The target is a helix-hairpin-helix domain-containing protein from Paraglaciecola.

Target sequence (residues unprefixed): MMNKYTVAFLFSLSSLLFLPSFLHAAPVKNEASQVKTVKVNINTAHLEELILLPGIGAKKAQSIIEYRTKNGKFKSLNELTEVKGIGSKMLQKLEGRIKLN

Starting antibody Fv (heavy chain H:, light chain L:, each numbered sequentially): VH: EVQLQESGPSLVKPSQTLSLTCSVTGDSITREANSWIRKFPGNKLEYMGYIDKFGDTEYHPSLKSRISITRDTSKNQYYLQLNSVTTEDTATYYCARGLLEYWGQGTSVTVSS VL: DIVLTQSPATLSVTPGDSVSLSCRASQSVYNRLHWYQQKSHESPRLLIKYASTRESGIPSRFSGSGSGTDFTLSINSVETEDFGMYFCQQTDKSPWTFGGGTKLEIK

Predicted structure:
């Protein structure tokens, strides 16, 4: 299991002195679905980060890396559709989960 | 088939600007990233930087203050400028393309008084 | 910067020998490690990309293996045209860097 861009979720109890200062969030809190979105930077992410994206397996993740290596950094999210195996439908699934910078 | 060829001076004086041209045939320079690499005496290779298909550049941090890579898409050429050269910049300079599948022949540049 | 350390620095062999060249990265580069050959008075030539994928036109006696920090280029039954310099390169993190090279020479 490789590393992940997941921000830790924090909680609230007994330990008045050790409450996580940056987080907020409940147990598995009532707002879990609104937990901060950790977007994957498609210009810098490694294979293990890319395969966490919906619809992106090892082959597509490798294709993303190969594309940015041969062509330079992605300039727009739409440019992902030039990567083999990533079309408009897949791009829609990725919206909100990816970033360029 | 894609071919690259470097051109420019073989001798440059210290403190001057080294200017090289890479002429590309067989495909547009706007299809992939285009790079400059140099090989020092002693066989040490350094990736200097690239200009991507959109014209944006990335440079080796140690060169960032004095390097410029530009292009002219109508001539299908891209260029290296390296300002304020010293004898440490003596090397063979290569242009290359993509994941460096294509390399020019290289051009030897000596920086000397 | 990611440092790539190639060993040995020089490898003296007889044609027909099988050899392995090592490239070690100072931190994981995953599979973003590539191998180049440079013969005397020639430009580098891409042999292996992404650790193990042979570039088109490269003889099958060349193969690559490894991931993370440890990589190997293998040449099965060295031929006379194989003598020269071999470089590894990583493209995982900017700046892209090359190893110091291994010289393959005739014994």
């Amino acid at each position: 299991m490789m590393n992940k861009y997941t921000v830790a979720f924090l909680f609230s109890l007994s330990s008045l002195l050790f409450l996580p200062s940056f987080l907020h969030a409940a147990p598995v809190k009532n707002e879990a679905s609104q937990v901060k979105t950790v977007k994957v930077n498609i210009n810098t992410a490694h294979l293990e980060e890319l395969i966490l994206l919906p619809g992106i397996g090892a082959k597509k993740a490798q294709s993303i890396i190969e594309y940015r290596t041969k062509n330079g950094k992605f300039k727009s999210l739409n440019e992902l559709t030039e990567v083999k195996g990533i079309g408009s439908k897949m791009l829609q699934k990725l919206e909100g989960r990816i970033k360029l910078n | 088939e894609v071919q690259l060829q470097e051109s420019g001076p073989s001798l440059v004086k210290p403190s001057q600007t080294l200017s090289l041209t890479c002429s590309v045939t067989g495909d547009s320079i706007t299809r992939e990233a285009n790079s400059w690499i140099r090989k020092f005496p002693g066989n040490k290779l350094e990736y200097m930087g690239y200009i991507d298909k959109f014209g944006d550049t990335e440079y080796h941090p140690s060169l960032k203050s004095r390097i410029s890579i530009t292009r002219d898409t109508s001539k299908n050429q891209y260029y290296l400028q390296l300002n304020s050269v010293t004898t440490e910049d003596t090397a063979t300079y290569y242009c290359a393309r993509g994941l460096l599948e294509y390399w020019g022949q290289g051009t030897s540049v000596t920086v000397s008084s | 910067d990611i440092v790539l350390t190639q060993s040995p620095a020089t490898l003296s062999v007889t044609p027909g020998d099988s050899v392995s060249l090592s490239c070690r990265a100072s931190q994981s580069v995953y599979n973003r490690l590539h191998w180049y050959q440079q013969k005397s008075h020639e430009s580098p030539r891409l042999l292996i990309k992404y650790a193990s994928t042979r570039e088109s036109g490269i003889p099958s006696r060349f193969s690559g293996s490894g991931s993370g920090t440890d990589f190997t280029l293998s040449i099965n039954s060295v031929e006379t045209e194989d003598f020269g310099m071999y470089f590894c390169q990583q493209t995982d993190k900017s700046p892209w860097t090359f190893g110091g090279g291994t010289k393959l020479e005739i014994k």

All structures and outcomes come from comparing computationally predicted interfaces, not from measurement.

## Candidate 1

Could L:D92N give the binder a tighter hold on the target?

No, a looser hold is predicted. L:Asp92 hydrogen-bonds to target His46, whereas the asparagine variant cannot be placed reliably. The side chains are similar in size, so the negative charge may matter. The starting design remains the template, the best so far.

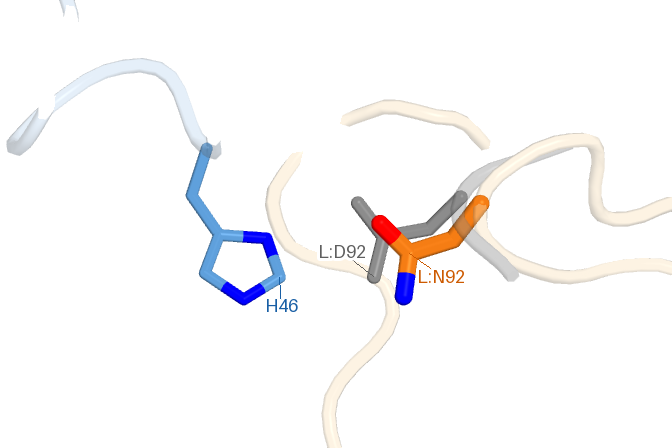
L:D92N beside target His46, with the old side chain gray, the new one orange and target residues blue. Dashes in these pictures mark polar contacts in a single prediction; the description keeps to bonds found in a majority of the models.

## Candidate 2

Up, down or flat: how does H:E58K affect binding?

Down, by prediction. H:Glu58 packs against target Lys73 and forms a salt bridge with it. The variant's geometry is uncertain, but facing one lysine with another plausibly turns attraction into repulsion.

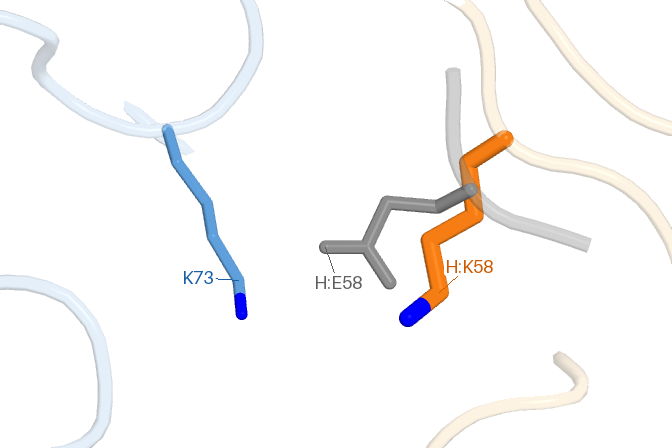
H:E58K beside target Lys73.

## Candidate 3

Does binding rise after L:N31H?

No, predicted binding falls. L:Asn31 hydrogen-bonds to target Gln62. The bulkier histidine ring may fit poorly here, though there is no dependable structure to confirm this.

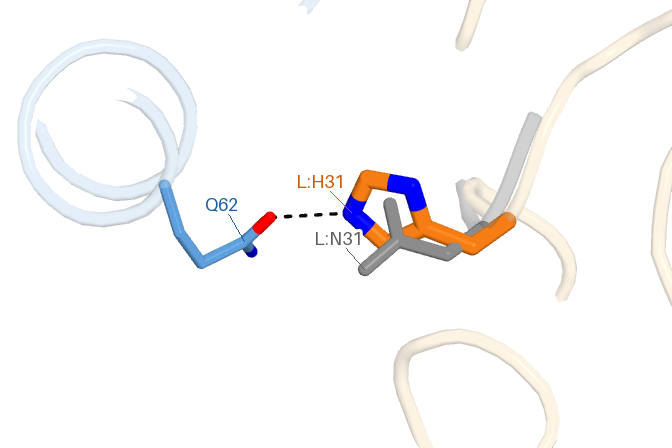
L:N31H beside target Gln62.

## Candidate 4

Could L:D92Q tighten the hold?

No, the modelled hold loosens, and the binder's placement becomes uncertain. Both neutral amides fall short of aspartate, reinforcing the inference that a carboxylate suits this spot beside target His46.

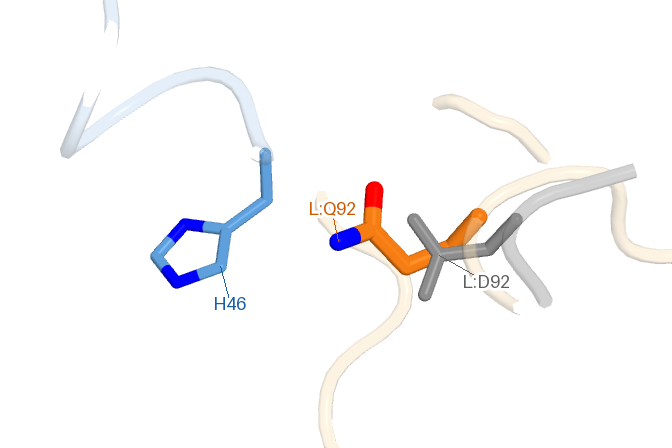
L:D92Q beside target His46.

## Candidate 5

Is binding up, down or flat with L:Y50W?

Up, in the prediction, and this becomes the template. L:Tyr50 rests against target Gln62 and Glu66, while tryptophan covers Ile65, Glu66 and Thr69. L:Thr91 also gains contact with Thr69. The larger ring probably buries more of the helix's nonpolar surface.

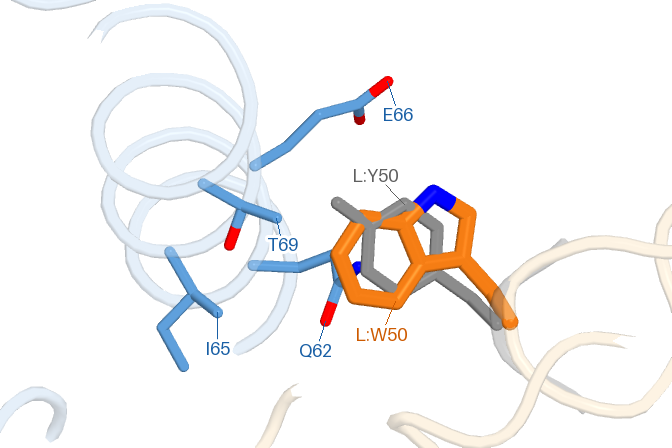
L:Y50W with target Gln62, Ile65, Glu66 and Thr69.

## Candidate 6

Does binding rise after H:A33L/H:F54Y?

Yes, computed binding rises, and both changes carry forward. H:Leu33 keeps alanine's backbone hydrogen bond to target Lys70 and its packing against Asn71. H:Tyr54 retains the ring contacts with target Lys75 and Glu79 and adds a hydrogen bond to Glu79. That bond may help offset packing lost by H:Tyr50 and H:Glu58, but neither change can be credited alone.

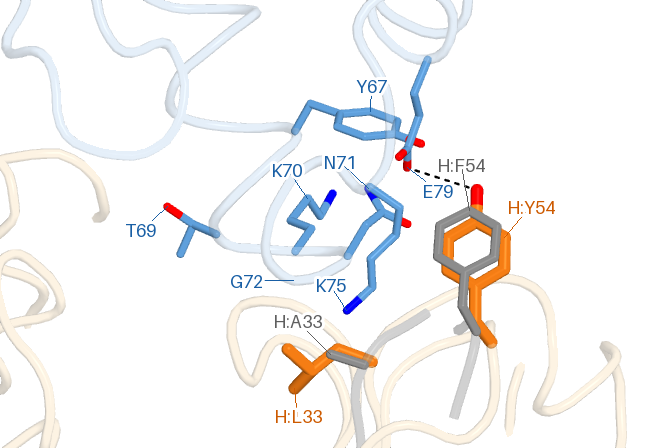
H:A33L/H:F54Y with target residues including Lys70, Asn71, Lys75 and Glu79.

## Candidate 7

Could L:Y30Q/L:W96N give a tighter hold?

No, a looser one is expected. L:Gln30 still contacts target His46, but L:Asn96 loses tryptophan's packing against Thr69. L:Thr91 also leaves Thr69, L:Trp50 loses a hydrogen bond to Glu66, and L:Arg32 trades its bond to His46 for one to the Ala45 backbone. Uncovering Thr69 may be the cost, though the changes are not separated.

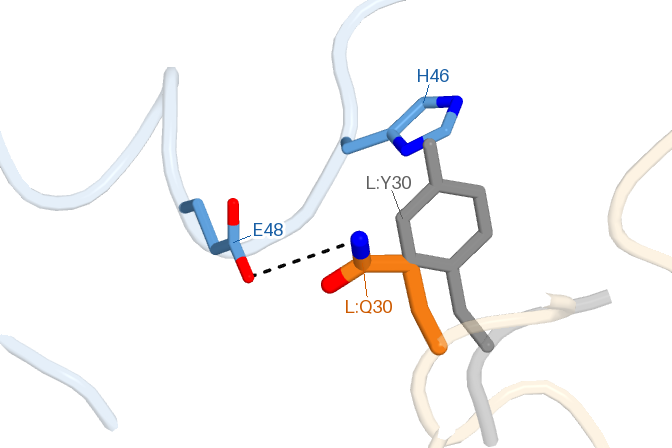
L:Y30Q with target His46 and Glu48.

## Candidate 8

Up, down or flat: where does H:G98W/H:L99Q take binding?

Sharply down, by prediction. H:Gly98 only grazes target Lys70, and H:Leu99 grazes Thr69 and Lys70. The variant yields no trustworthy arrangement. Replacing glycine with tryptophan could crowd or distort the loop, but losing leucine may also contribute.

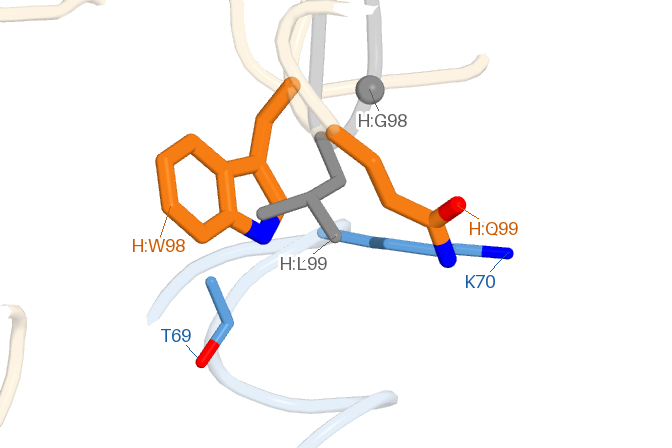
H:G98W/H:L99Q with target Thr69 and Lys70.

## Candidate 9

Does binding rise after L:R32Q?

Yes, predicted binding rises greatly, giving a new template. L:Arg32 hydrogen-bonds to target His46 and packs against His46 and Ile65, but lies near the positive Arg68. Glutamine only brushes these residues and Thr69. Relief from charge repulsion apparently outweighs the contacts surrendered.

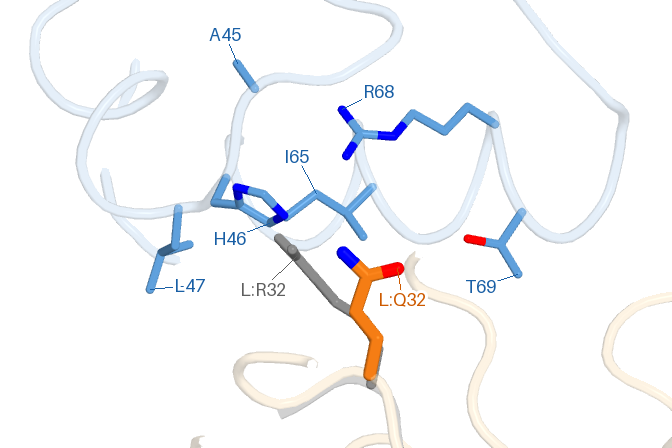
L:R32Q with target residues including His46, Ile65, Arg68 and Thr69.

## Candidate 10

Could H:D52S strengthen the hold?

No, the modelled hold stays similar, so the template stands. The salt bridge from H:Asp52 to target Lys75 gives way to faint contact with Asn71 and Gly72, and H:Lys53 loses its hydrogen bond to Tyr67. Perhaps H:Asp56, another partner of Lys75, makes this bridge dispensable.

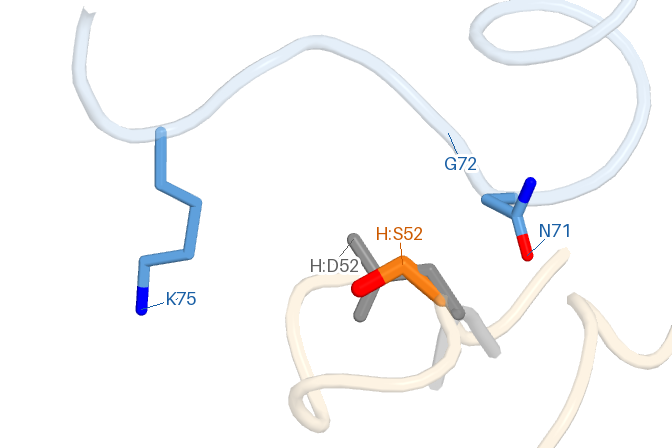
H:D52S with target Asn71, Gly72 and Lys75.

## Candidate 11

Is binding up, down or flat with H:L33Y?

Far down, in the prediction. Tyrosine keeps the backbone bond and packing with target Lys70, exchanges Asn71 for Thr69 and Gly72, and hydrogen-bonds to the Arg68 backbone. H:Glu32 and H:Lys53 gain contacts, while L:Thr91 loses Thr69. These contacts do not explain so large a drop, although the ring may be too bulky.

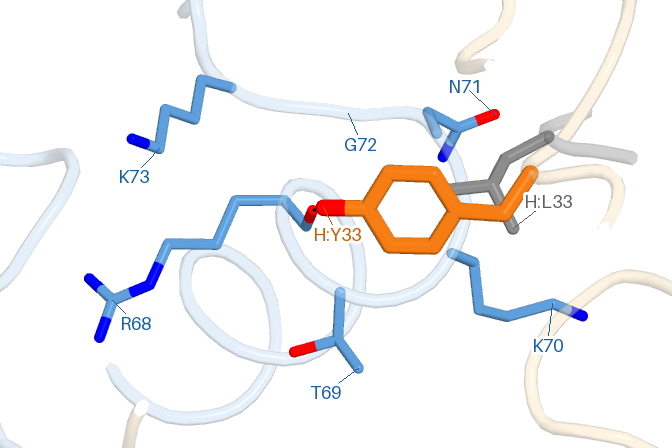
H:L33Y with target Arg68 through Lys73.

## Candidate 12

Does binding rise after L:N31T?

No, computed binding stays flat, and the template keeps asparagine. Threonine gives up the hydrogen bond to target Gln62 without a lasting replacement. That bond seems optional, suggesting that histidine's earlier penalty comes from its own shape or chemistry.

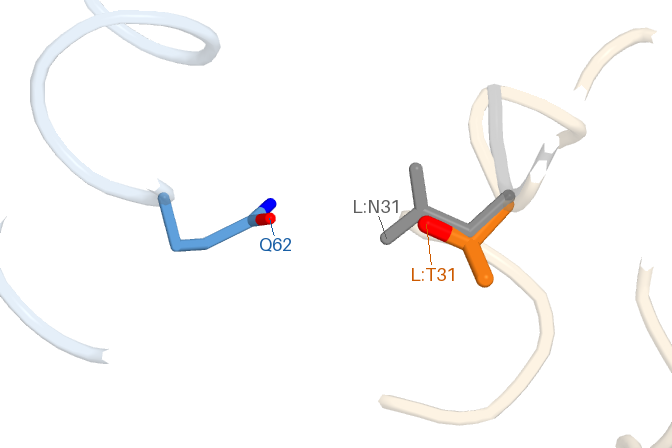
L:N31T beside target Gln62.

## Candidate 13

Could H:E101D tighten the hold?

No, a similar hold is predicted, and the change is dropped. The shorter aspartate loses the salt bridge to target Lys70, and L:Tyr30 stops packing against Glu48. Neither contact appears decisive.

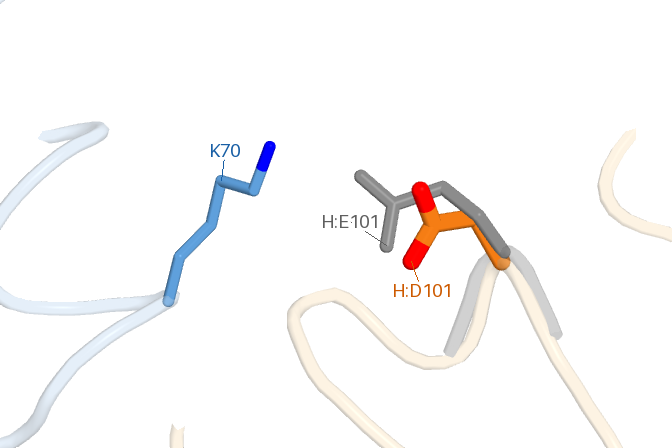
H:E101D beside target Lys70.

## Candidate 14

Up, down or flat: how does H:Y54W affect binding?

Flat, as modelled, so tyrosine stays. Tryptophan preserves the packing against target Lys75 and Glu79 and the hydrogen bond to Glu79. It also reaches Asn71 and Gly72, while H:Lys53 gains a backbone bond to Asn71, but these additions bring no evident benefit.

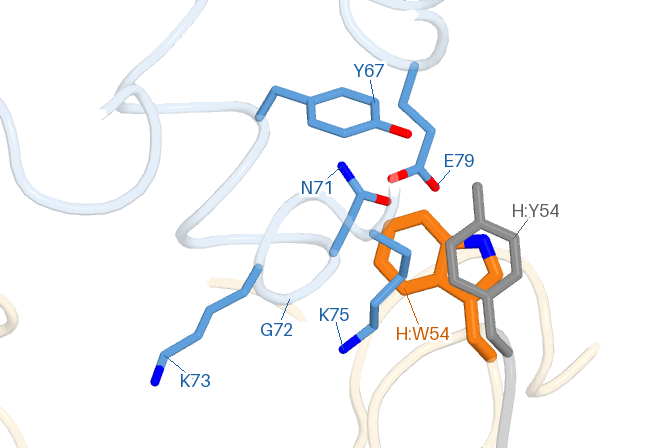
H:Y54W with target residues including Asn71, Gly72, Lys75 and Glu79.

## Candidate 15

Does binding rise after H:L33A/L:W50Y?

No, predicted binding falls. H:Ala33 keeps the backbone bond to target Lys70 but no longer packs against it. L:Trp50 spans target Gln62, Ile65, Glu66 and Thr69 and hydrogen-bonds to Glu66, whereas tyrosine merely rests against Glu66. Reduced coverage is the likely cause, consistent with Candidate 5.

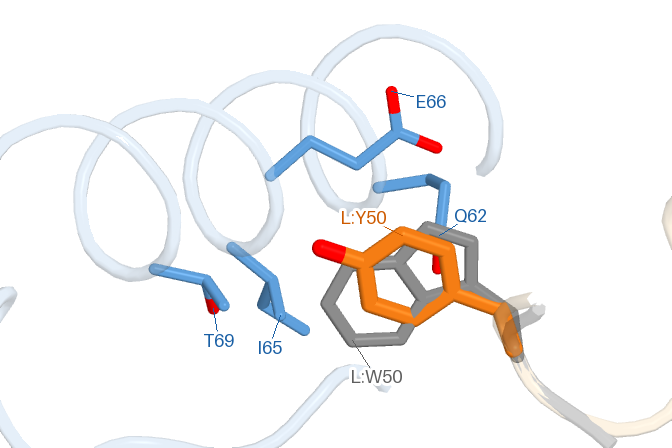
L:W50Y with target Gln62, Ile65, Glu66 and Thr69.

## Candidate 16

Could L:Y30S/L:W96R give a tighter hold?

Yes, a tighter hold is predicted, and both changes enter the template. L:Ser30 stays against target His46 and replaces packing with a hydrogen bond at Glu48. L:Arg96 likewise replaces packing with a bond to the Thr69 backbone. L:Asp92 and L:Lys93 gain contacts with His46, while H:Lys53 loses its bond to Tyr67. The new polar contacts may explain the gain, which belongs to the pair.

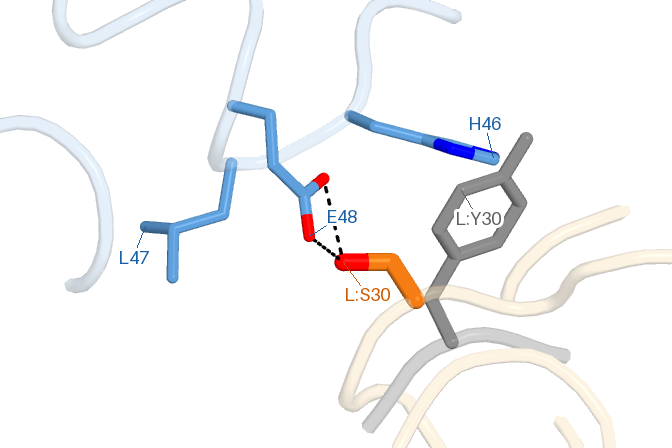
L:Y30S with target His46, Leu47 and Glu48.

## Candidate 17

Is binding up, down or flat with H:Y54W/L:T91Q?

Steeply down, by prediction. H:Trp54 again reaches target Asn71 and Gly72 but now lacks the hydrogen bond to Glu79, while L:Gln91 still touches Thr69. H:Asp52 and H:Lys53 gain contacts, but H:Leu33 loses packing against Lys70, as does L:Ser30 against His46. Since H:Y54W alone is neutral on the previous template, suspicion falls on the longer glutamine or the combination.

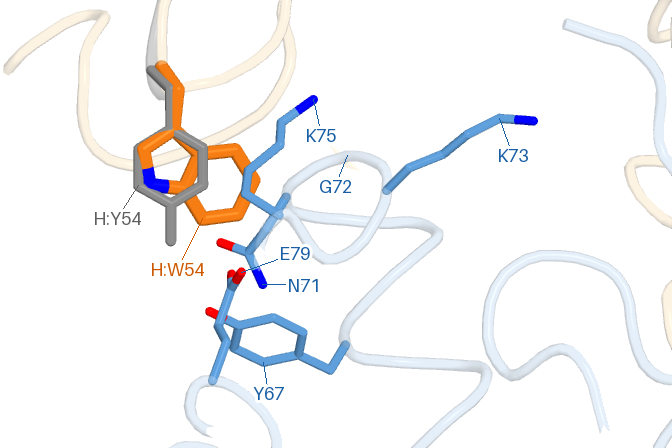
H:Y54W with target residues including Asn71, Gly72, Lys75 and Glu79.

## What the target wants

Candidate 16 is the overall best, predicted to bind far better than the start. It carries H:A33L/H:F54Y/L:Y30S/L:R32Q/L:Y50W/L:W96R.

Final sequence: VH: EVQLQESGPSLVKPSQTLSLTCSVTGDSITRELNSWIRKFPGNKLEYMGYIDKYGDTEYHPSLKSRISITRDTSKNQYYLQLNSVTTEDTATYYCARGLLEYWGQGTSVTVSS VL: DIVLTQSPATLSVTPGDSVSLSCRASQSVSNQLHWYQQKSHESPRLLIKWASTRESGIPSRFSGSGSGTDFTLSINSVETEDFGMYFCQQTDKSPRTFGGGTKLEIK

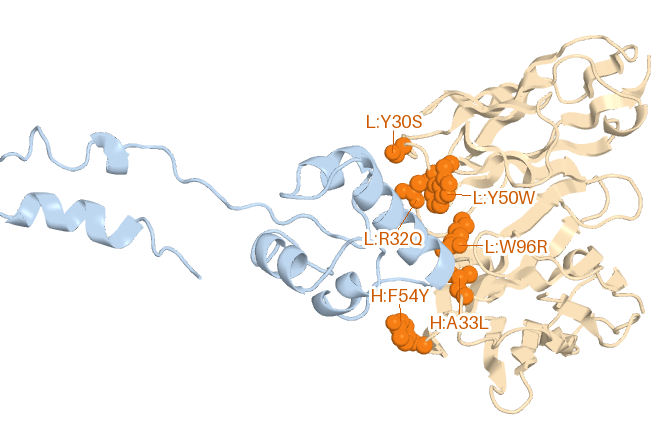
The final complex, with the target pale blue, the binder pale orange and side chains that differ from the start as orange spheres.

Along the target helix containing Ile65, Arg68 and Thr69, the predictions favor a broad aromatic at L:50 and neutral glutamine at L:32, the best-isolated gains. They also favor L:Ser30 together with L:Arg96, donating hydrogen bonds to Glu48 and the Thr69 backbone, and L:Asp92 beside His46.

On the heavy chain, they favor a medium aliphatic at H:33 against target Lys70 and Asn71, paired with a hydrogen-bonding aromatic at H:54 against Lys75 and Glu79, and an acid at H:58 facing Lys73. The polar contacts of H:Asp52, H:Glu101 and L:Asn31 each appear dispensable.

The predictions disfavor positive charge facing target Arg68 or Lys73, amides at L:92, histidine at L:31 and tyrosine at H:33. Larger side chains at H:98 and L:91 also look risky, though that evidence comes only from paired changes.